Designing a nanobody against a DUF5133 domain-containing protein

The target was a DUF5133 domain-containing protein from Actinomycetes: MTSVVLLPAKAVVSRQLDEYRAWERLLVADPADRVVRTHFENTAYTLCVLMGECTARAAAEAAERYLRPRTTRRPRPAPSRSRPAPDPRGR

The starting nanobody, numbered sequentially along its chain: QVQLVESGGGLVQAGGSLRLSCAASGSTSGIAIMGWYRQAPGKQRELVAAISSSGSIYYADSVKGRFTLSRDNAKNTVYLQMNSLKPEDTAVYYCNVQKKRSYWGQGTQVTVSS

Modelled complex:
């Protein structure tokens, strides 16, 4: 049997991170806008699921690391966590 | 750098229609959100309509059913079709593009008279 670890495409991660950051900026500019908040929270949830993180902040950081060019040859530690439920508040 | 060219504003009677256009040019790859904000005199700016790179479209409650946002990806242009206009829609309408930073148009005046 062959075990395959499926990593998300970098284009998908990049697009999702960019959208998350864009809604974040719009929400900061108008924190009372319920519809902006809803789109921010949905985008944050999707990013959490995509990156396997519990909070939007951790998911965004993981996405940034995932997208960095490989200019350093330091091996990445193997992931050991299960896929947790996303944080719906998108932090 | 992204440059935004807005057009389509003007004076219209209540019940009328206008179509706004915002064409983005320059470094247009990686645009995450394109849309429209408006600001009436003495009021805070508010999001009117936006479309994300994922295809989600968002409208303010005050314009749902009357305004339609569409995007022409080949031209990097968004259109705001504004129908059944009311005097309370009178504002300066600003195109907004979110990429790695926020880009704003210069604004186009929409005036709806009774």
């Amino acid at each position: 049997m062959t075990s395959v670890v499926l990593l998300p495409a970098k284009a998908v991660v990049s697009r999702q991170l960019d959208e998350y950051r864009a809604w974040e900026r719009l929400l900061v500019a108008d924190p009372a806008d319920r519809v902006v908040r809803t789109h921010f929270e949905n985008t944050a949830y999707t990013l959490c699921v995509l990156m396997g993180e519990c909070t939007a902040r951790a998911a965004a950081e993981a996405a940034e690391r995932y997208l960095r060019p490989r200019t350093t040859r330091r091996p990445r530690p193997a992931p050991s966590r299960s896929r947790p439920a996303p944080d719906p508040r998108g932090r | 750098q992204v440059q935004l060219v807005e057009s389509g504003g003007g004076l219209v009677q209540a019940g009328g229609s206008l179509r706004l256009s915002c064409a983005a040019s320059g470094s247009t790859s990686g645009i995450a959100i394109m849309g429209w904000y408006r600001q009436a005199p003495g009021k805070q700016r508010e999001l009117v309509a936006a479309i994300s790179s994922s295809g989600s479209i968002y409208y303010a409650d005050s314009v749902k059913g009357r305004f339609t946002l569409s995007r022409d990806n080949a031209k990097n242009t968004v259109y705001l079709q504004m129908n059944s206009l009311k005097p309370e829609d009178t504002a300066v309408y600003y195109c907004n593009v979110q990429k790695k930073r926020s880009y704003w148009g210069q604004g186009t005046q929409v005036t709806v008279s009774s």

All structures and binding outcomes here were computed, and none was checked by experiment.

The first candidate carried Q98T/K99D/K100D in CDR3. Gln98 had rested on target Ala22 and Leu26 and hydrogen-bonded to Arg25, which the Lys99 backbone also bonded and Lys100 grazed. The modeled complex suggested that these replacements greatly loosened binding relative to the starting design. No reliable pose emerged. Shortening Gln98 may have removed an anchor, although the accompanying charge reversals could also have mattered.

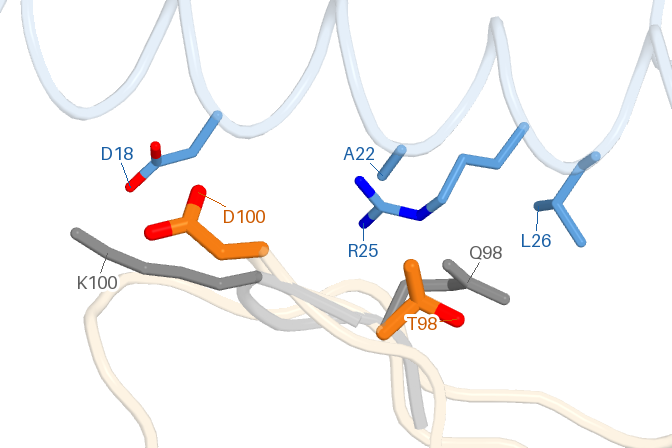
Q98T/K100D laid onto the earlier pose near target Asp18, Ala22, Arg25 and Leu26, with old side chains gray, new ones orange and target residues blue. Only one of the repeated predictions is pictured each time, with dashes for its possible hydrogen bonds; the discussion ignores those that don't recur across predictions.

S53H/Y59M/N96I changed peripheral binder residues: Ser53 had brushed target Arg15 and Glu19, Tyr59 had brushed Val35, and Asn96 Leu26. What it produced was much weaker predicted binding. The nanobody could not be placed with confidence, and such faint original contacts did not explain the loss.

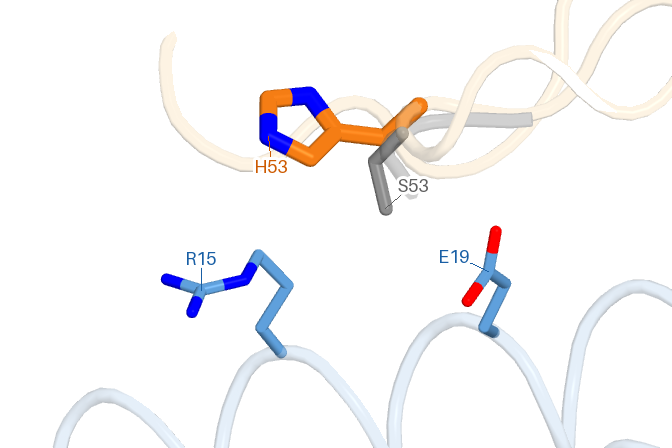
S53H beside target Arg15 and Glu19.

Y59R altered only the CDR2 tyrosine that skimmed target Val35. The predicted outcome for engagement was essentially no change, so the starting design remained the running best. Arg59 made no lasting contact, while binder Leu47 reached target Trp23 and binder Tyr58 lost its hydrogen bond to target Asp33. Position 59 probably contributed little directly.

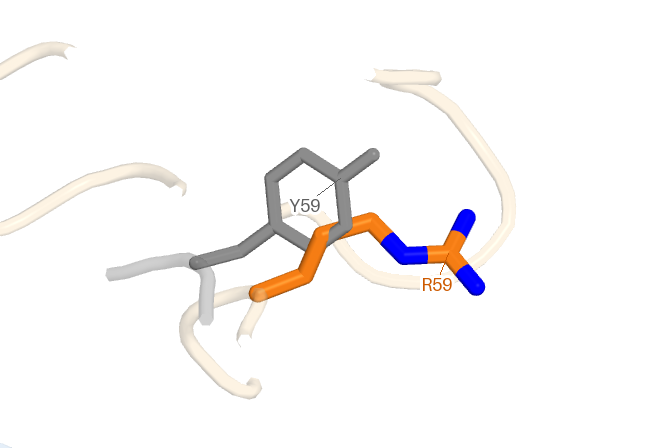
Y59R, with no target residue near enough to draw.

A32R replaced a CDR1 alanine that lay against target Asp18 and Glu19. The model suggested that this loosened binding, and the pose became uncertain. Arginine might seem a natural partner for acidic residues, but an alanine already in contact probably left little room for it.

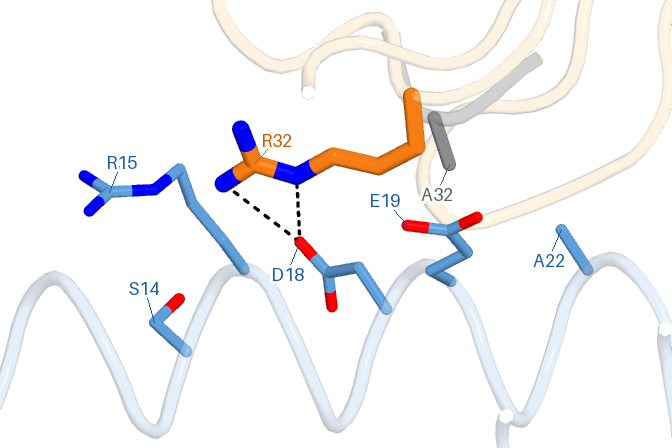
A32R among target Ser14, Arg15, Asp18, Glu19 and Ala22.

S53Y/N96F/R101G changed binder residues that had only grazed the target: Ser53 at Arg15 and Glu19, Asn96 at Leu26, and Arg101 at Arg25. It produced weaker predicted binding, without a dependable pose. Enlarging positions 53 and 96 had again accompanied a loss, hinting at crowding, though neither was isolated.

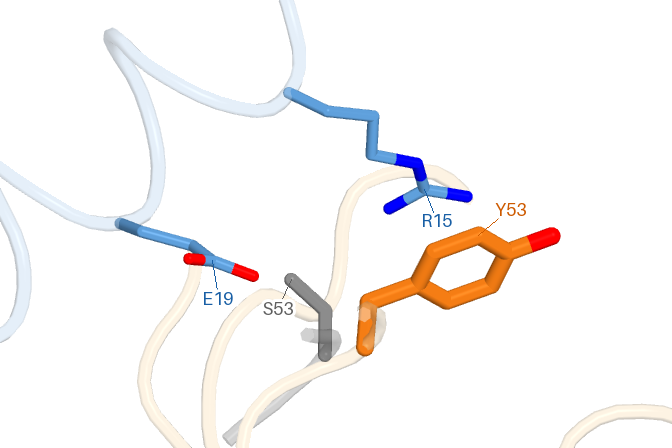
S53Y beside target Arg15 and Glu19.

Q98A trimmed the binder glutamine that covered target Ala22 and Leu26 and hydrogen-bonded to Arg25. The computed outcome for engagement was a large loss, with no trustworthy placement. Glutamine apparently supplied both the length to lie across the helix and an amide to meet the arginine, which would also explain why threonine had fared badly.

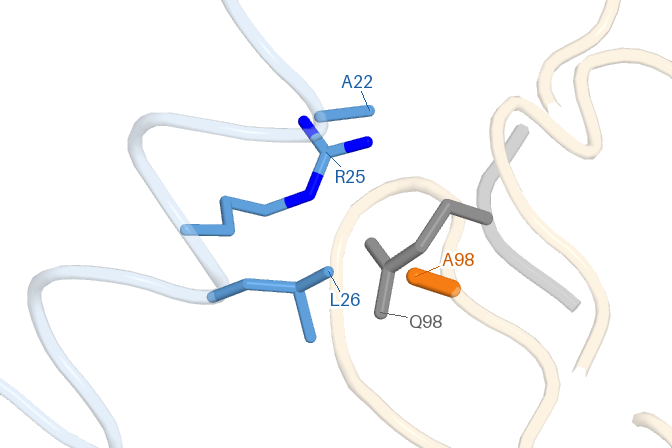
Q98A facing target Ala22, Arg25 and Leu26.

In A32F/I33V/S54V, binder Ala32 had touched target Asp18 and Glu19, Ile33 had sat on Ala22 and Trp23, and Ser54 had skimmed Arg15 and Glu19. Modeling suggested far looser binding, and the pose was unresolved. Phenylalanine may have crowded position 32 as arginine had, while valine offered less hydrophobic surface at 33.

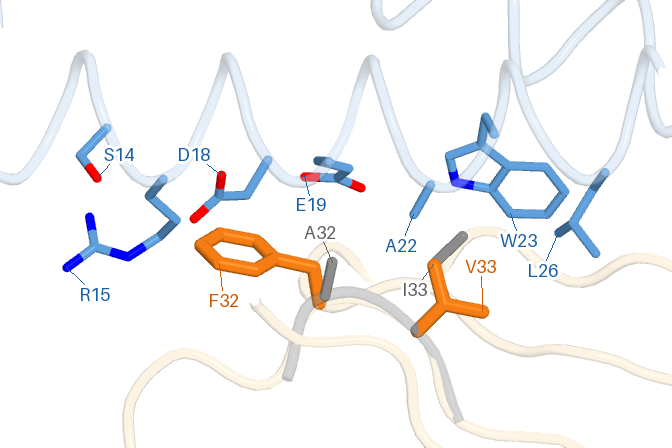
A32F/I33V near target Asp18, Glu19, Ala22 and Trp23.

G30Y added a side chain where CDR1 had scarcely reached target Asp18. It produced tighter predicted binding and became the running best. Tyr30 lay against target Arg15 and Asp18. Elsewhere, binder Ile33 reached target Leu26, the Ile57 backbone hydrogen-bonded to target His39, and binder Tyr58 traded packing on His39 for Asp33. The ring probably helped by covering unused helix surface, with a hydroxyl suited to polar surroundings.

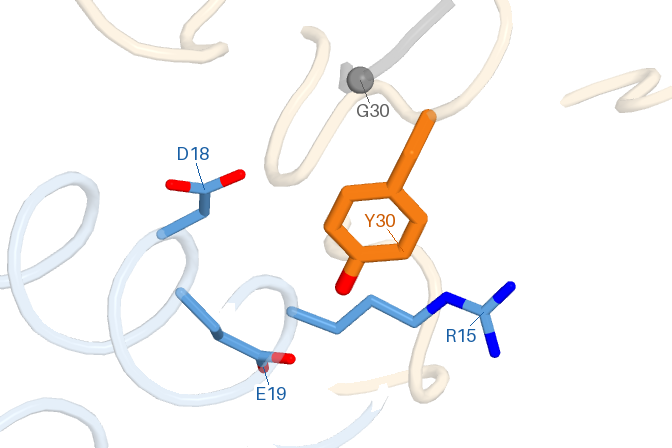
G30Y beside target Arg15, Asp18 and Glu19.

Y30R/I33V/S102D replaced that tyrosine, the binder isoleucine spanning target Ala22, Trp23 and Leu26, and a serine at the fringe of target Arg25. The predicted outcome was a large loss of engagement. No convincing pose remained, plausibly because the ring and some hydrophobic packing disappeared together.

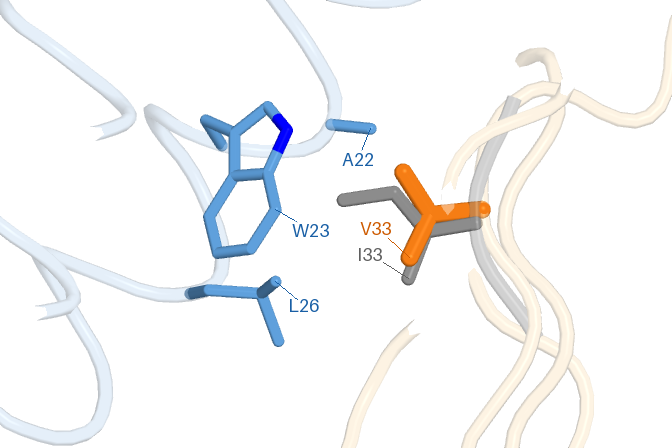
I33V facing target Ala22, Trp23 and Leu26.

S56Y enlarged a CDR2 serine nestled against target Trp23 and His39. The modeled complex suggested that this loosened binding sharply. Its arrangement was uncertain, but a broad, rigid ring may have been hard to fit beside the target's own rings.

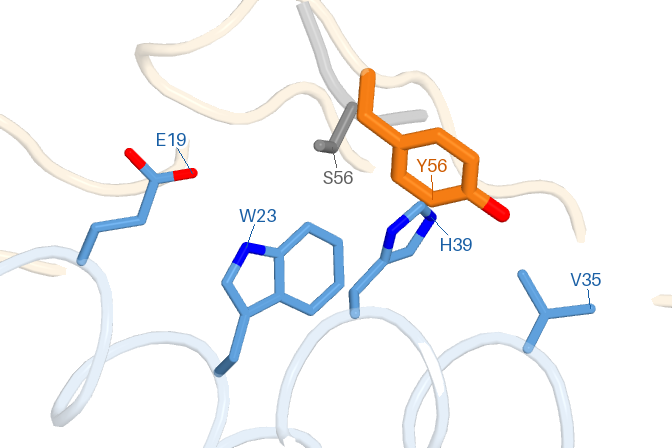
S56Y laid onto the earlier pose near target Glu19, Trp23, Val35 and His39.

I33F/S54K/Y58F changed binder Ile33, on target Ala22, Trp23 and Leu26; Ser54, now hydrogen-bonded to Glu19; and Tyr58, which touched Trp23, Val35 and Val36 and both touched and bonded Asp33. It produced much weaker predicted binding and no credible pose. Crowding at 33 or the missing hydroxyls could have been responsible.

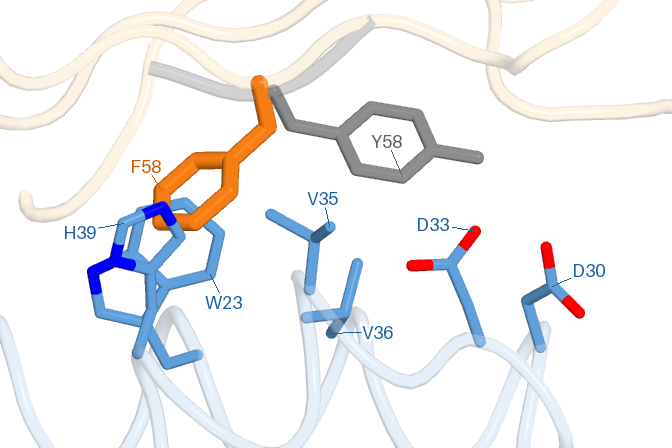
Y58F laid onto the earlier pose near target Trp23, Asp33, Val35, Val36 and His39.

S52D/S53G/S56N reworked CDR2. Ser52 had hydrogen-bonded to target Glu19 and touched Trp23, Ser53 had grazed Glu19, and Ser56 had contacted Trp23 and His39. The predicted outcome for engagement was an improvement, making this the running best. Binder Tyr30 gained a hydrogen bond to target Glu19, and Leu47 touched target Val35 and bonded Asp33 through its backbone. Yet Asp52 sat near the like-charged Glu19, Asn56 held no steady contact, and binder residues 33, 54 and 57 each lost an interaction. Glycine may have let the loop resettle, but the contacts did not clearly explain the gain.

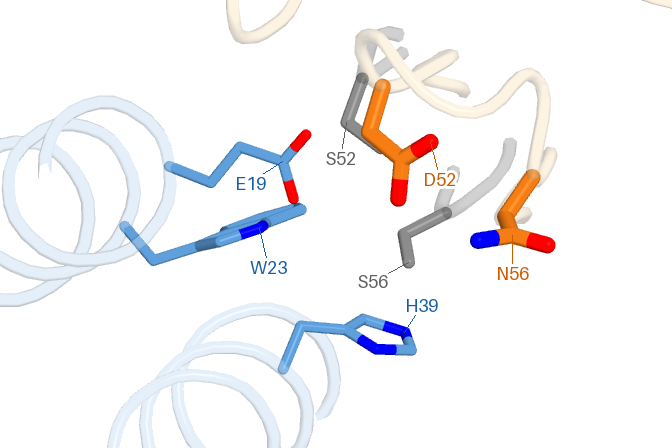
S52D/S56N near target Glu19, Trp23 and His39.

Y58Q replaced the binder ring that, in the running best, leaned on target Trp23 and His39. Modeling suggested much looser binding, with no well-defined pose. A flexible, polar glutamine was probably a poor substitute for nonpolar surface there.

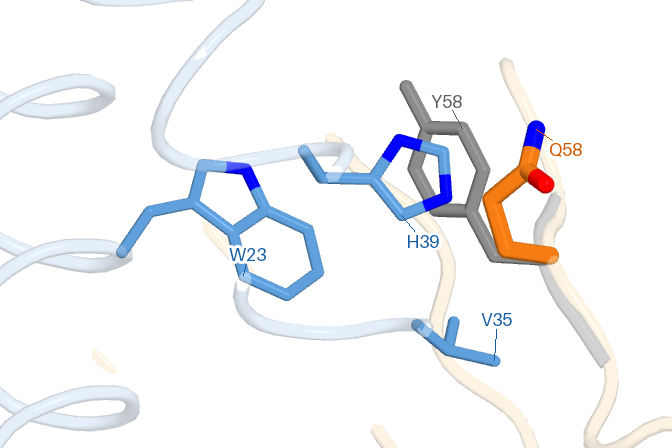
Y58Q laid onto the earlier pose near target Trp23, Val35 and His39.

In Y30D/S54N/Y58F, binder Tyr30 had covered target Arg15 and Asp18 and bonded Glu19, Ser54 had brushed Glu19, and Tyr58 had touched Trp23 and His39. The result was far weaker predicted binding. Phe58 and Asn54 kept their predecessors' contacts, whereas Asp30 held none. That pointed to position 30, where a short acid would poorly suit target Asp18 and Glu19.

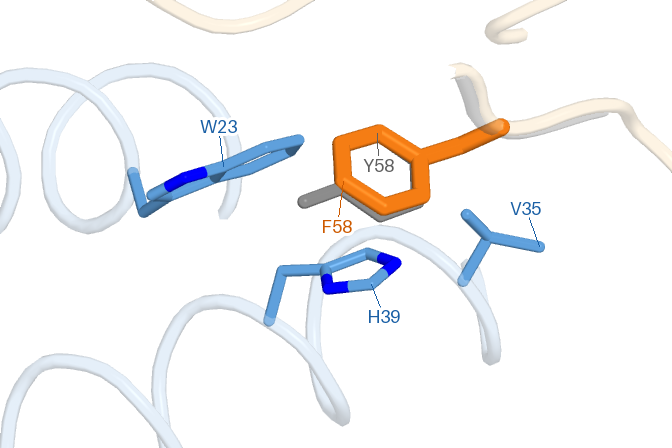
Y58F near target Trp23, Val35 and His39, with the old binder laid onto the new pose.

D52E/G53K/S102T changed binder Asp52 and Gly53, both near target Glu19, and Ser102, which skimmed Arg25. The computed outcome was a steep loss of engagement. Glu52 hydrogen-bonded to target Trp23 but pressed against the like-charged Glu19, while Lys53 and Thr102 stayed marginal. Binder Tyr30 lost its contacts, suggesting that the bulkier CDR2 had disturbed CDR1.

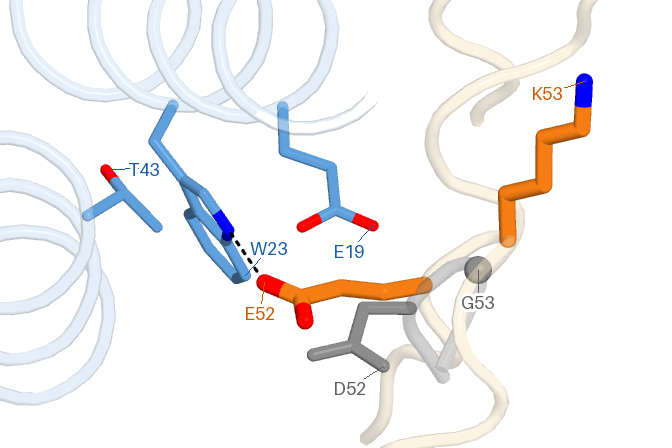
D52E/G53K near target Glu19, Trp23 and Thr43.

I33L/I57T/K99A altered binder Ile33, then on target Ala22 and Trp23; Ile57, without a stable contact; and Lys99, whose backbone bonded target Arg25. The modeled complex suggested tighter binding, and this became the running best. Leu33 also reached target Leu26, the Thr57 backbone bonded His39, and Ala99 preserved the backbone bond to Arg25. Binder Asp52 gained a hydrogen bond to target Trp23, Tyr30 shifted from Asp18 toward Glu19, and Leu47 took over from Tyr37 at Leu26 while losing its bond to Asp33. Leucine's shape may have suited the hydrophobic patch, though no replacement was tested alone.

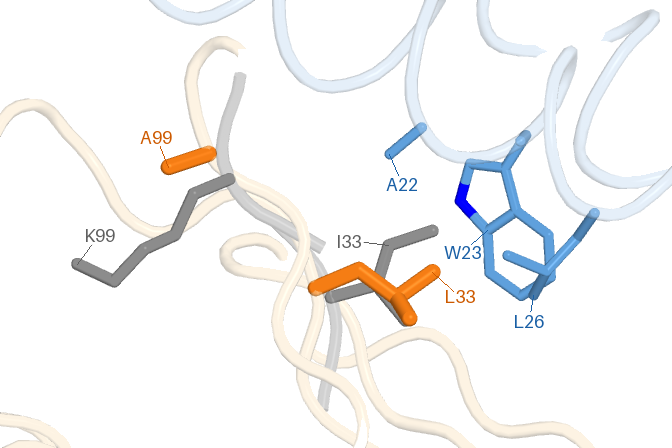
I33L/K99A, with target Ala22, Trp23 and Leu26.

G53L put a side chain on the CDR2 glycine that grazed target Glu19. It produced much weaker predicted binding. Leu53 merely brushed target Arg15, and although binder Tyr30 regained Asp18, Ser54 lost a hydrogen bond to Glu19 that had re-formed in the running best. As the histidine, tyrosine and lysine candidates had hinted, this loop probably needed a small residue here.

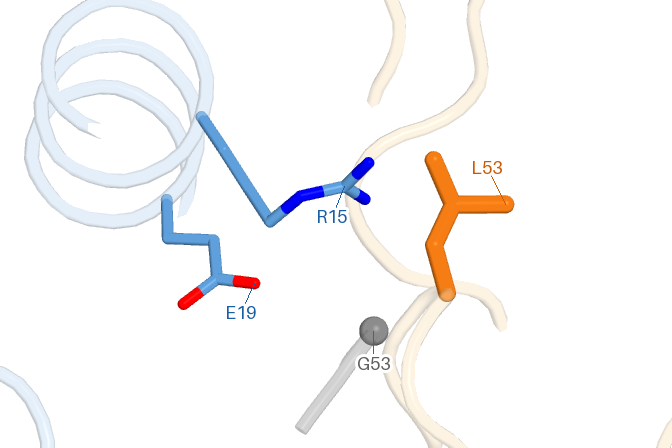
G53L beside target Arg15 and Glu19.

Y30N/I31P/L33I changed CDR1, where Tyr30 had engaged target Arg15 and Glu19, Ile31 had no regular partner, and Leu33 had spanned Ala22, Trp23 and Leu26. The predicted outcome for engagement was a large loss. Neither Asn30 nor Pro31 held the target, and Ile33 fell short of Leu26. Binder Tyr37 replaced Leu47 at target Leu26, and Asp52 let go of Trp23. Losing the ring probably mattered, although proline may also have reshaped the loop.

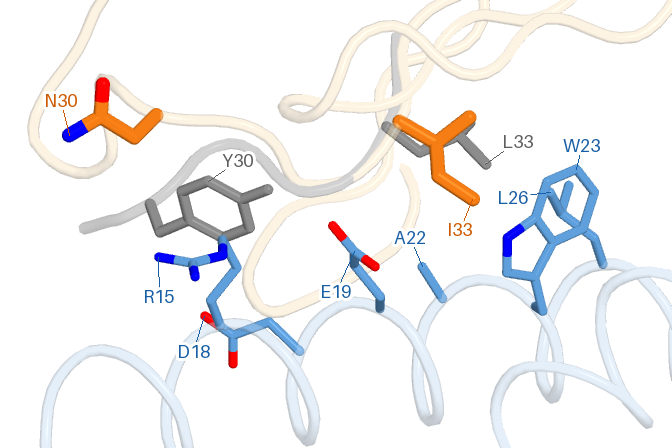
Y30N/L33I near target Arg15, Glu19, Ala22, Trp23 and Leu26.

In A50V/N56R/Y58V, binder Ala50 had skimmed target Leu26, Asn56 now touched His39, and Tyr58 again lay across Trp23, Asp33, Val35 and Val36, bonding Asp33. Modeling suggested about the same binding, so the running best stayed. Val50 met target Trp23 and Leu26, Arg56 kept His39 and formed a salt bridge with Glu19, and Val58 kept the hydrophobic contacts but lost Asp33. Binder Gly53 and Lys100 gained backbone bonds, while Leu47, Ser54 and Lys100 shed other contacts. Gains and losses apparently balanced.

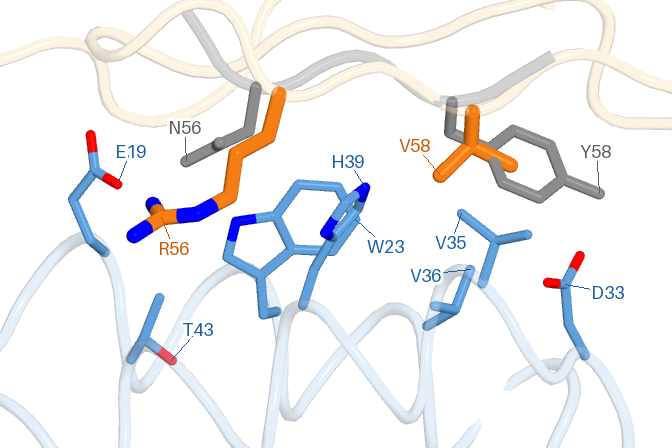
N56R/Y58V near target Glu19, Trp23, Asp33, Val35, Val36 and His39.

The best design overall carried G30Y/I33L/S52D/S53G/S56N/I57T/K99A. Its interface was confidently modeled, and its predicted binding was far better than the start's.

Its sequence was: QVQLVESGGGLVQAGGSLRLSCAASGSTSYIALMGWYRQAPGKQRELVAAIDGSGNTYYADSVKGRFTLSRDNAKNTVYLQMNSLKPEDTAVYYCNVQAKRSYWGQGTQVTVSS

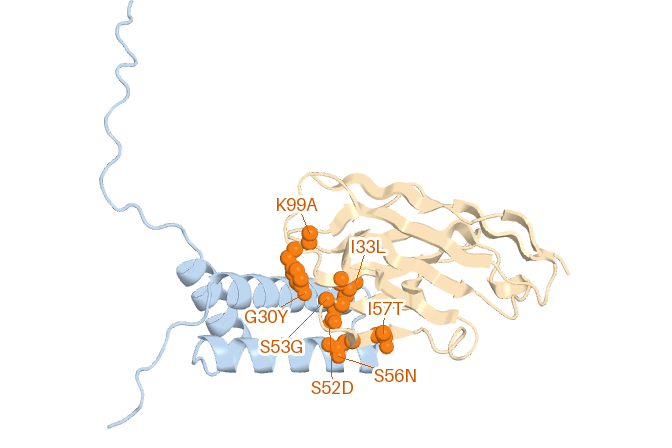
The final complex, with the target pale blue, the binder pale orange and side chains that differ from the start as orange spheres.

The predictions favored covering the target's hydrophobic Ala22, Trp23 and Leu26 with leucine at binder position 33, supported by Leu47, and with Gln98, which also bonded target Arg25. They favored tyrosine at 30 against target Arg15 and Glu19, and nonpolar surface at 58 against Trp23, Val35 and Val36. Tyrosine served there, though valine was tolerated alongside other replacements. Around this core, binder Asp52 bonded target Trp23, Ser54 bonded Glu19, and Lys100 bonded Ser14 and paired with Asp18. Positions 57 and 99 bonded target His39 and Arg25 through their backbones.

The predictions also favored keeping binder positions 32 and 53 small. They argued against a tyrosine ring at 56, glutamine at 58, shortening Gln98 or giving up Tyr30. Valine or phenylalanine at 33 and glutamate at 52 appeared only in poorer candidates, though always alongside other replacements.